Engineer: The target is a DUF3800 domain-containing protein from Bifidobacterium hapali, possibly just one domain of it. What is the site like?

Analyst: It is a stretch of strands and neighboring loops, with hydrophobic side chains among charged ones. The structures are models, so every effect on binding is a prediction and none is a measurement.

Engineer: The target sequence is: MWPSLRFGVDDSADSTGNTRLAIIGHRGPDCGVARIDLRAADGTVVCSRLFDTYAAHAYDGLLFVSMPLAAGQYVATVTALGETGLWIEKSGRRRGGTDTFVNVHRAELLRA

The starting design, a 79-residue minibinder, is: MPEKLKKIILKSIIFNAEKLSEFFGSLKEIKEELEEEIEKYEEQIGEDKEFEKFFKKLLKEAESAKSPEEIIELFKRFL

Folding the sequences together gives this model.
Amino acid sequence: MWPSLRFGVDDSADSTGNTRLAIIGHRGPDCGVARIDLRAADGTVVCSRLFDTYAAHAYDGLLFVSMPLAAGQYVATVTALGETGLWIEKSGRRRGGTDTFVNVHRAELLRA
Amino acid sequence: MPEKLKKIILKSIIFNAEKLSEFFGSLKEIKEELEEEIEKYEEQIGEDKEFEKFFKKLLKEAESAKSPEEIIELFKRFL
């Protein structure tokens, strides 16, 4: 389980509406679905999104990137759901993973 | 422009392409994997004119490429 991350987006004109949270971690055939919950300091859920960390071959990369965030204080939590993602390619071919791991390495705040 | 985010996306895509070319898939399968990765980021980013142009260009270059090496070289040019 990845611990909660507390962070702030300042009120500068350059940061407001230009800051996104990025989650960096491991992808591979044994990786599955995660949920990110992004809460404002007052407890309001700003974002609750599912994302699939599966890849056909193991590599490290970007797992998730948020919408632009308003100024404020946030808590981000990533939870492994214990589910494999169901992938349907454009060709209609189904792919599936072999396990449900979620491996988060770090989070970054990305500004314009 | 959010150049840092574009670079992170490109590095992730390039890393994936390099791994796919090492462990085999047909060129078609490699393109499908990369297109799916790009589409995931497109969905997460949401509506943004600059990112729409960016993703369309990446998808077009991947579609036209004739080898995995060509895909990797083309993506590296955006860094």

The first round tries p.Leu5Met, in the binder's first helix. How does it fare?

Analyst: It is predicted to be harmful and is dropped. Leu5 rests against the target's Val65 and Leu110, whereas the methionine variant cannot be placed reliably. That hydrophobic patch may prefer a compact, branched side chain to a long, flexible one.

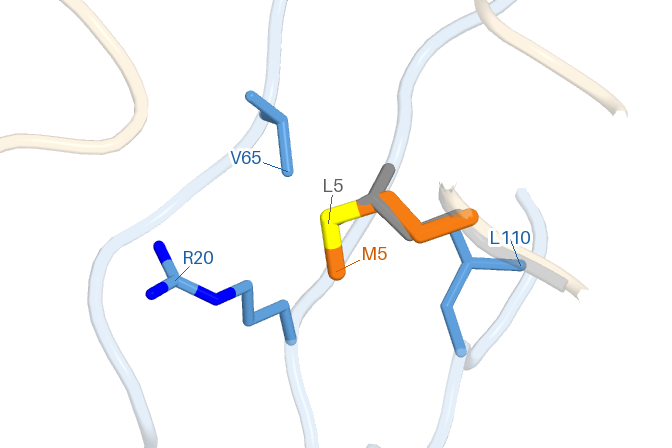
The p.Leu5Met substitution near target Arg20, Val65 and Leu110, with the old side chain gray, the new one orange and target residues blue. Here and below, any dashes link polar atoms that lie close in one sampled model; the text counts only contacts that most of the models share.

Engineer: What about p.Phe15Ala, further along that helix?

Analyst: It is a far better predicted binder and becomes the best design so far. Phe15 lies against the target's Tyr59 and Asp60, while alanine touches only Tyr59. Binder Ser12 gains packing with target Leu62, although binder Glu33 loses its salt bridge to target Arg95. Removing the ring plausibly lets the helix settle more comfortably.

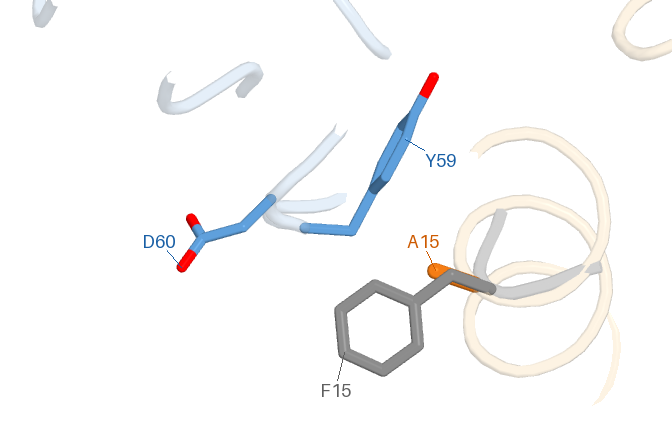
The p.Phe15Ala substitution beside target Tyr59 and Asp60.

Engineer: With Ala15 in place, what does p.Glu33Asn do in the second helix?

Analyst: It is predicted to be harmless but no help, and is not kept. Neither side chain holds a steady target contact here, so removing the charge probably costs little. Binder Ser12 and Gln44 lose packing with target Leu62 and Val65, respectively, without evident penalty.

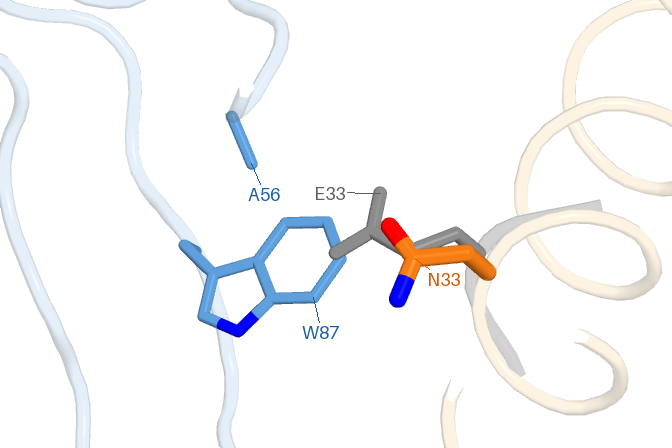
The p.Glu33Asn substitution with target Ala56 and Trp87.

Engineer: And p.Pro2Tyr/p.Asn16Leu, in the opening loop and first helix?

Analyst: The pair scores below the best design so far and is discarded. Pro2 only grazes target Ala112, while tyrosine hydrogen-bonds to the target's Asn18 backbone and Arg20 and lies along Leu110, Arg111 and Ala112. Leucine at binder position 16 still touches target Tyr59 but cannot make asparagine's hydrogen bond to it. That loss may outweigh the added contacts, though either substitution could be responsible.

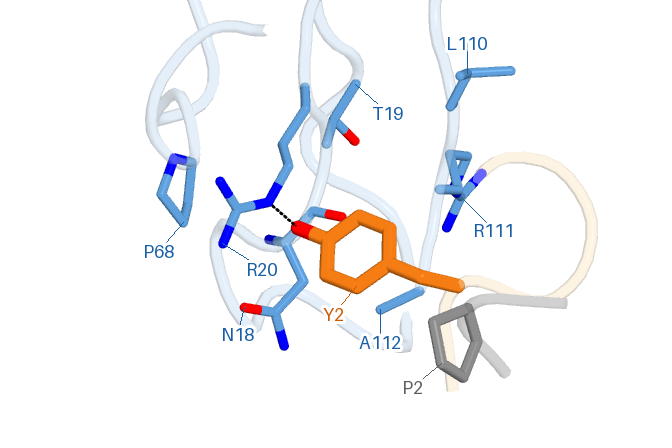
The p.Pro2Tyr substitution among target Asn18, Arg20, Leu110, Arg111 and Ala112.

Engineer: How about p.Ser12Asp/p.Lys19Arg, both in the first helix?

Analyst: That variant is predicted to bind far more weakly and is set aside. No dependable binding arrangement emerges. Ser12 normally nestles against the target's Gly61 and Leu62 and hydrogen-bonds to the Leu62 backbone, while Lys19 only brushes target His57, Ala58 and Tyr59. Forcing a charge into serine's close quarters is the likelier problem, but the effects are not separated.

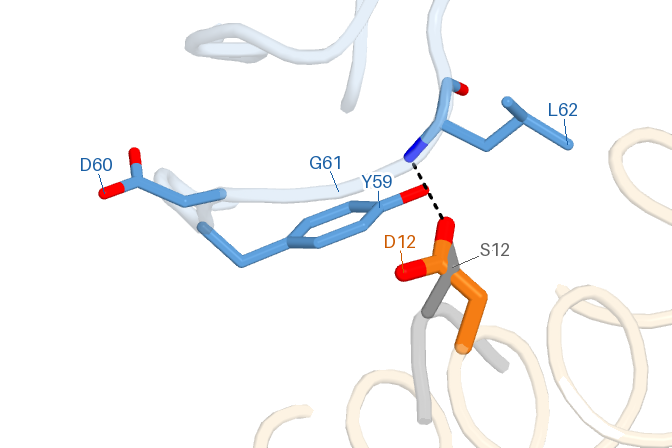
The p.Ser12Asp substitution beside target Tyr59, Asp60, Gly61 and Leu62.

Engineer: What comes of p.Ile8Thr/p.Leu20Gly, in the same helix?

Analyst: It is superior by the score, and both substitutions carry forward. Thr8 keeps isoleucine's contacts with target Leu62 and Leu110, and Gly20, like the leucine before it, only skims target His57. Binder Asn16 gains a hydrogen bond to His57, Lys19 meets target Tyr59, and Glu29 pairs with target Arg95. Binder Lys4 loses a salt bridge to target Glu108, and Ala15 leaves Tyr59. Less bulk may ease the helix toward the His57 loop, but neither substitution earns the credit alone.

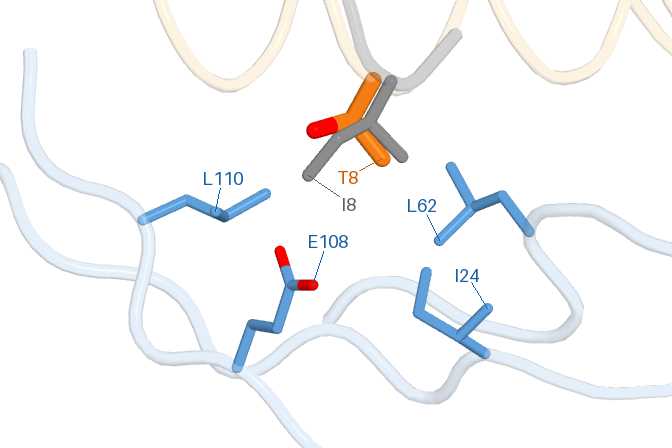
The p.Ile8Thr substitution with target Ile24, Leu62, Glu108 and Leu110.

Engineer: What of p.Lys4Glu/p.Phe23Leu, at opposite ends of that helix?

Analyst: It scores level with the best design so far and is not adopted. Lys4 hardly reaches the target's Leu110 and Arg111, whereas Glu4 lies against both and hydrogen-bonds to the Arg111 backbone. Leu23 keeps phenylalanine's contact with target His57. The added bonds bring no net gain, which the contacts do not explain.

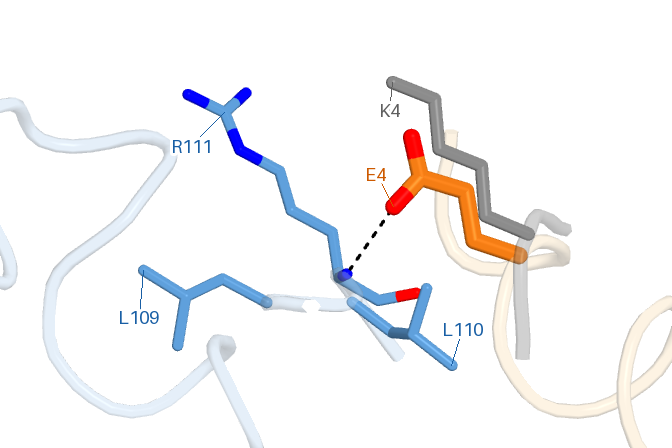
The p.Lys4Glu substitution beside target Leu109, Leu110 and Arg111.

Engineer: And p.Thr8Ile/p.Glu29Leu, one in each helix?

Analyst: Predicted binding is essentially unchanged, so neither is kept. Ile8 adds target Ile24 to its contacts with Leu62 and Leu110. Leu29 trades the salt bridge to target Arg95 for contact with target Glu89. The effects could cancel, or both positions may be tolerant.

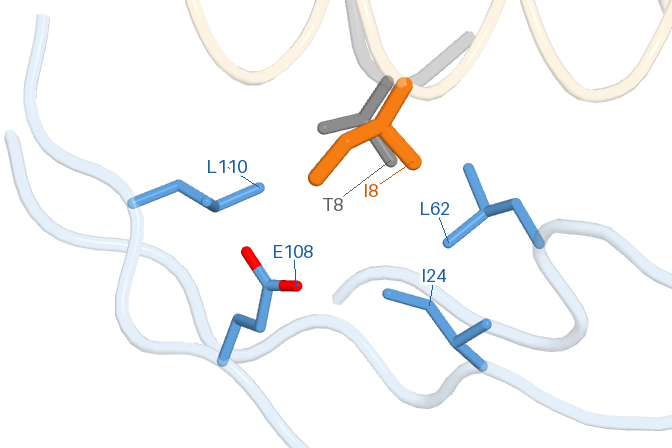
The p.Thr8Ile substitution among target Ile24, Leu62, Glu108 and Leu110.

Engineer: What happens with p.Phe24Leu, in the loop between those helices?

Analyst: It is predicted to be neutral and is left out. Phe24 touches target Ala56 and His57, and leucine retains only His57. Binder Phe23 loses its own His57 contact, while binder Glu33 picks up Ala56. An aromatic ring seems unnecessary at position 24.

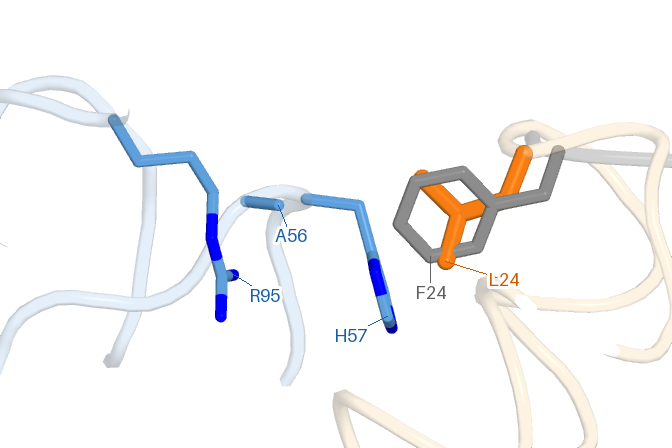
The p.Phe24Leu substitution with target Ala56, His57 and Arg95.

Engineer: How does p.Glu39Met do, in the second helix?

Analyst: It scores about the same, so glutamate stays. Glu39 makes only glancing contact with target Lys90, and methionine finds no lasting partner. The salt bridge from binder Glu29 to target Arg95 also disappears, suggesting that these peripheral charges contribute little.

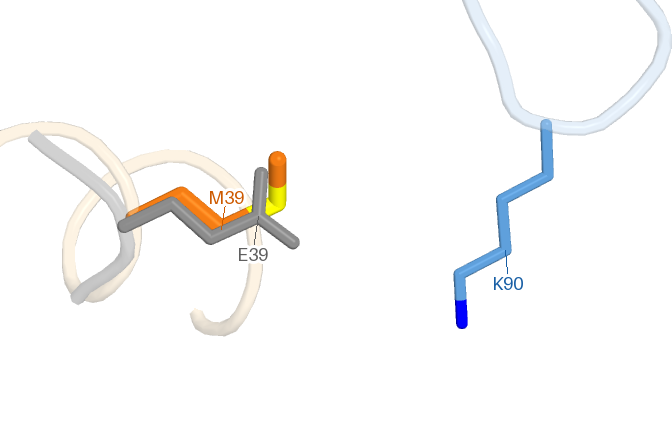
The p.Glu39Met substitution near target Lys90.

Engineer: What about p.Phe24Tyr/p.Glu37Leu, in the connecting loop and second helix?

Analyst: It is a poorer predicted binder and goes no further. Tyr24 leaves the target's Ala56 and His57 to hydrogen-bond with Arg95. Glu37 touches and hydrogen-bonds to target Tyr59, but leucine scarcely reaches it, and binder Asn16 loses its bond to Tyr59 too. Binder Thr8 and Ser12 also shed some packing. Depriving that tyrosine of polar partners is a plausible cause, although Tyr24 may share the blame.

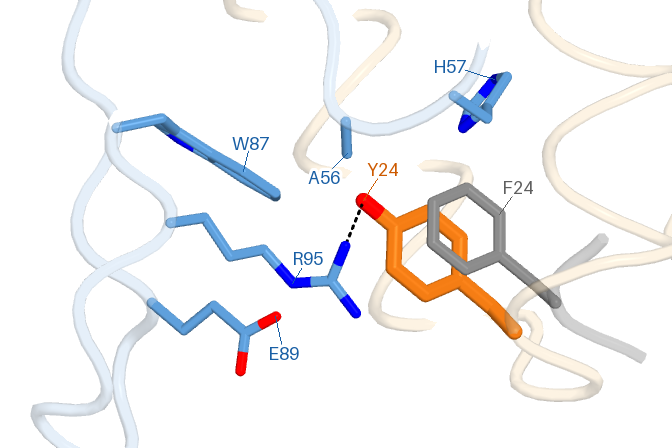
The p.Phe24Tyr substitution with target Ala56, His57, Trp87, Glu89 and Arg95.

Engineer: And combining p.Thr8Ile/p.Phe24Leu?

Analyst: The combination is neither superior nor inferior by the score and is not retained. Ile8 touches target Leu62 and Leu110 as threonine does, and Leu24 again keeps target His57 while giving up Ala56. Since Leu24 alone is neutral, position 8 appears to accept either branched residue. That indirectly points to Gly20 for the earlier gain.

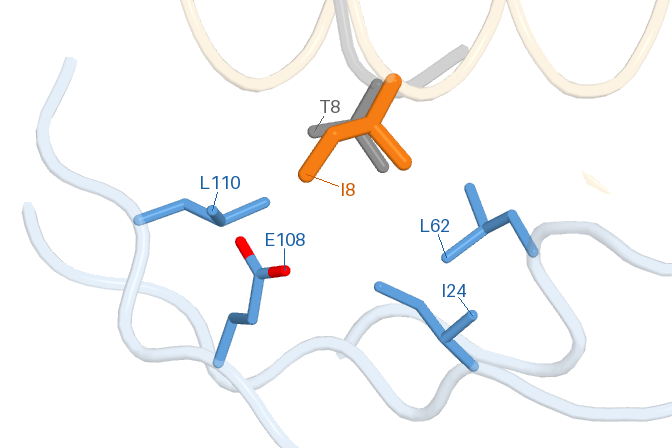
The p.Thr8Ile substitution with target Ile24, Leu62, Glu108 and Leu110.

Engineer: What does p.Lys4Glu/p.Gln44Asp give, with position 44 late in the second helix?

Analyst: It is predicted to bind about as tightly and is passed over. Glu4 again bonds to the target's Arg111 backbone. Asp44 preserves glutamine's contacts with target Phe64 and Val65, including the backbone hydrogen bond, and adds a salt bridge to target Arg49. The cost of stripping water from those charges may offset their attraction.

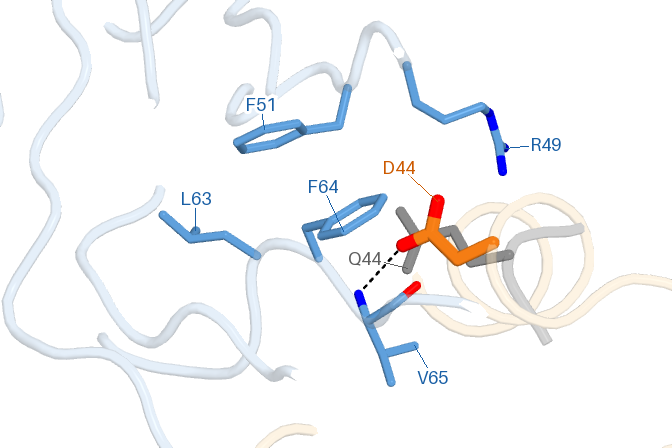
The p.Gln44Asp substitution among target Arg49, Phe51, Leu63, Phe64 and Val65.

Engineer: How about p.Leu5Lys/p.Lys40Gln, one in each helix?

Analyst: It scores far below the best design so far and is rejected. The variant has no trustworthy placement on the target. Lysine replaces the leucine that covers target Val65 and Leu110, putting a charge at a hydrophobic patch. Lys40, despite sitting near the like-charged target Arg27, hydrogen-bonds to the target's Tyr54 backbone, so replacing it could also hurt. The methionine result makes position 5 the stronger suspect.

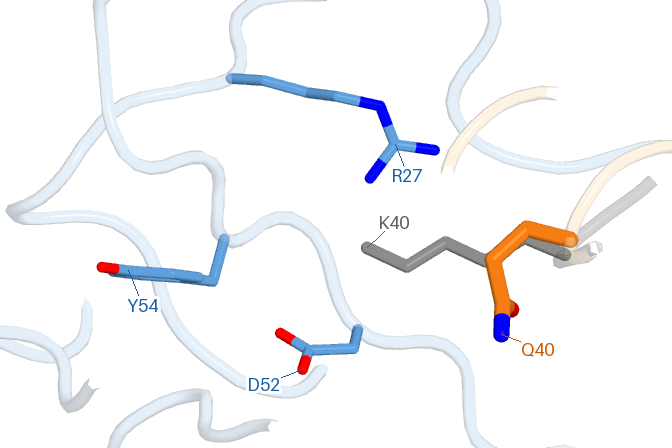
The p.Lys40Gln substitution, laid onto the earlier design's pose, with target Arg27, Asp52 and Tyr54.

Engineer: And p.Lys4Glu/p.Phe23Ala, in the first helix?

Analyst: Together they are predicted to be helpful, giving a new best design so far. Glu4 makes its familiar contacts with target Leu110 and Arg111, while Ala23 largely gives up phenylalanine's contact with target His57. Binder Glu33 gains target Ala56, as binder Glu29 and Glu36 lose target Arg95 and Trp87, respectively. Glu4 brings no gain in its other pairings, so reduced bulk at position 23 may be the difference, though Ala23 is never tried alone.

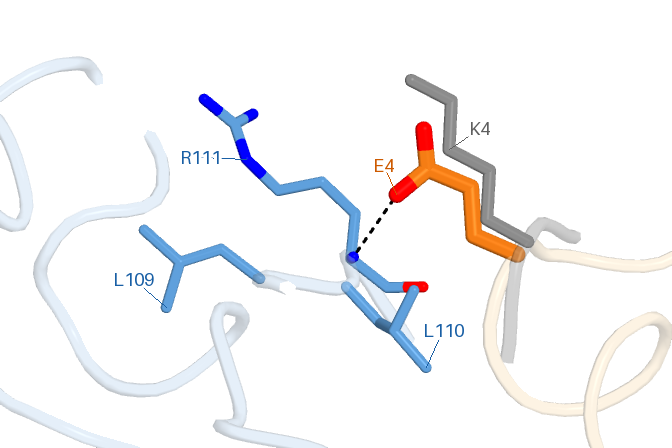
The p.Lys4Glu substitution with target Leu109, Leu110 and Arg111.

Engineer: On that design, what does p.Glu42Lys/p.Ile45Val do in the second helix?

Analyst: It makes no real difference to the score and is not kept. Binder position 42 has no stable target contact with either charge. Val45 loses isoleucine's contact with target Val65, but its backbone hydrogen-bonds to target Arg20, perhaps an even trade.

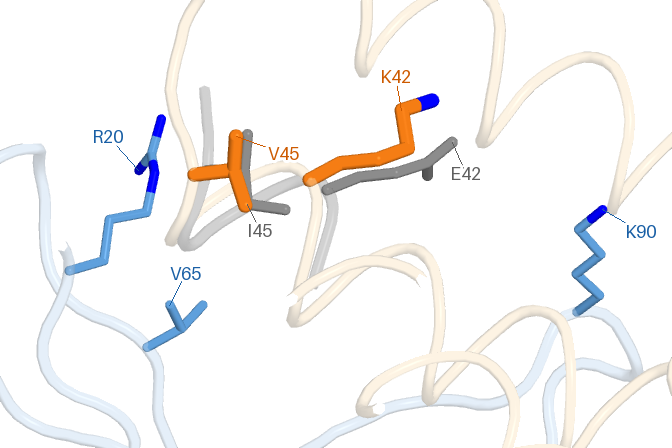
The p.Ile45Val and p.Glu42Lys substitutions with target Arg20, Val65 and Lys90.

Engineer: Which design is best overall?

Analyst: The one carrying p.Lys4Glu/p.Ile8Thr/p.Phe15Ala/p.Leu20Gly/p.Phe23Ala. It is a far better predicted binder than the start, with a confidently modeled interface.

Its sequence is: MPEELKKTILKSIIANAEKGSEAFGSLKEIKEELEEEIEKYEEQIGEDKEFEKFFKKLLKEAESAKSPEEIIELFKRFL

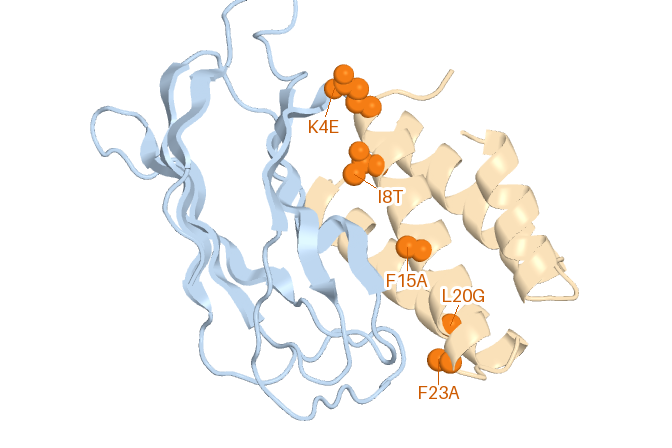
The whole final complex, with the target pale blue, the binder pale orange and side chains that differ from the start as orange spheres.

Engineer: So what does this target want from a binder?

Analyst: The predictions favor leucine at binder position 5 and threonine or isoleucine at 8, covering the target's Leu62, Val65 and Leu110. They favor a small, uncharged Ser12 and polar partners for target Tyr59 at binder positions 16 and 37. The best design also reaches the target's backbone through Glu4, Lys40, Tyr41 and Gln44, though their individual value is unresolved.

Along the target's loop from His57 to Asp60, small residues are favored: clearly alanine at binder position 15, and more tentatively glycine at 20 and alanine at 23. Avoid bulk there, long or charged side chains at 5, probably a charge at 12, and hydrophobic replacements for the partners of Tyr59. Extra contacts or salt bridges at the edge are not enough to improve predicted binding.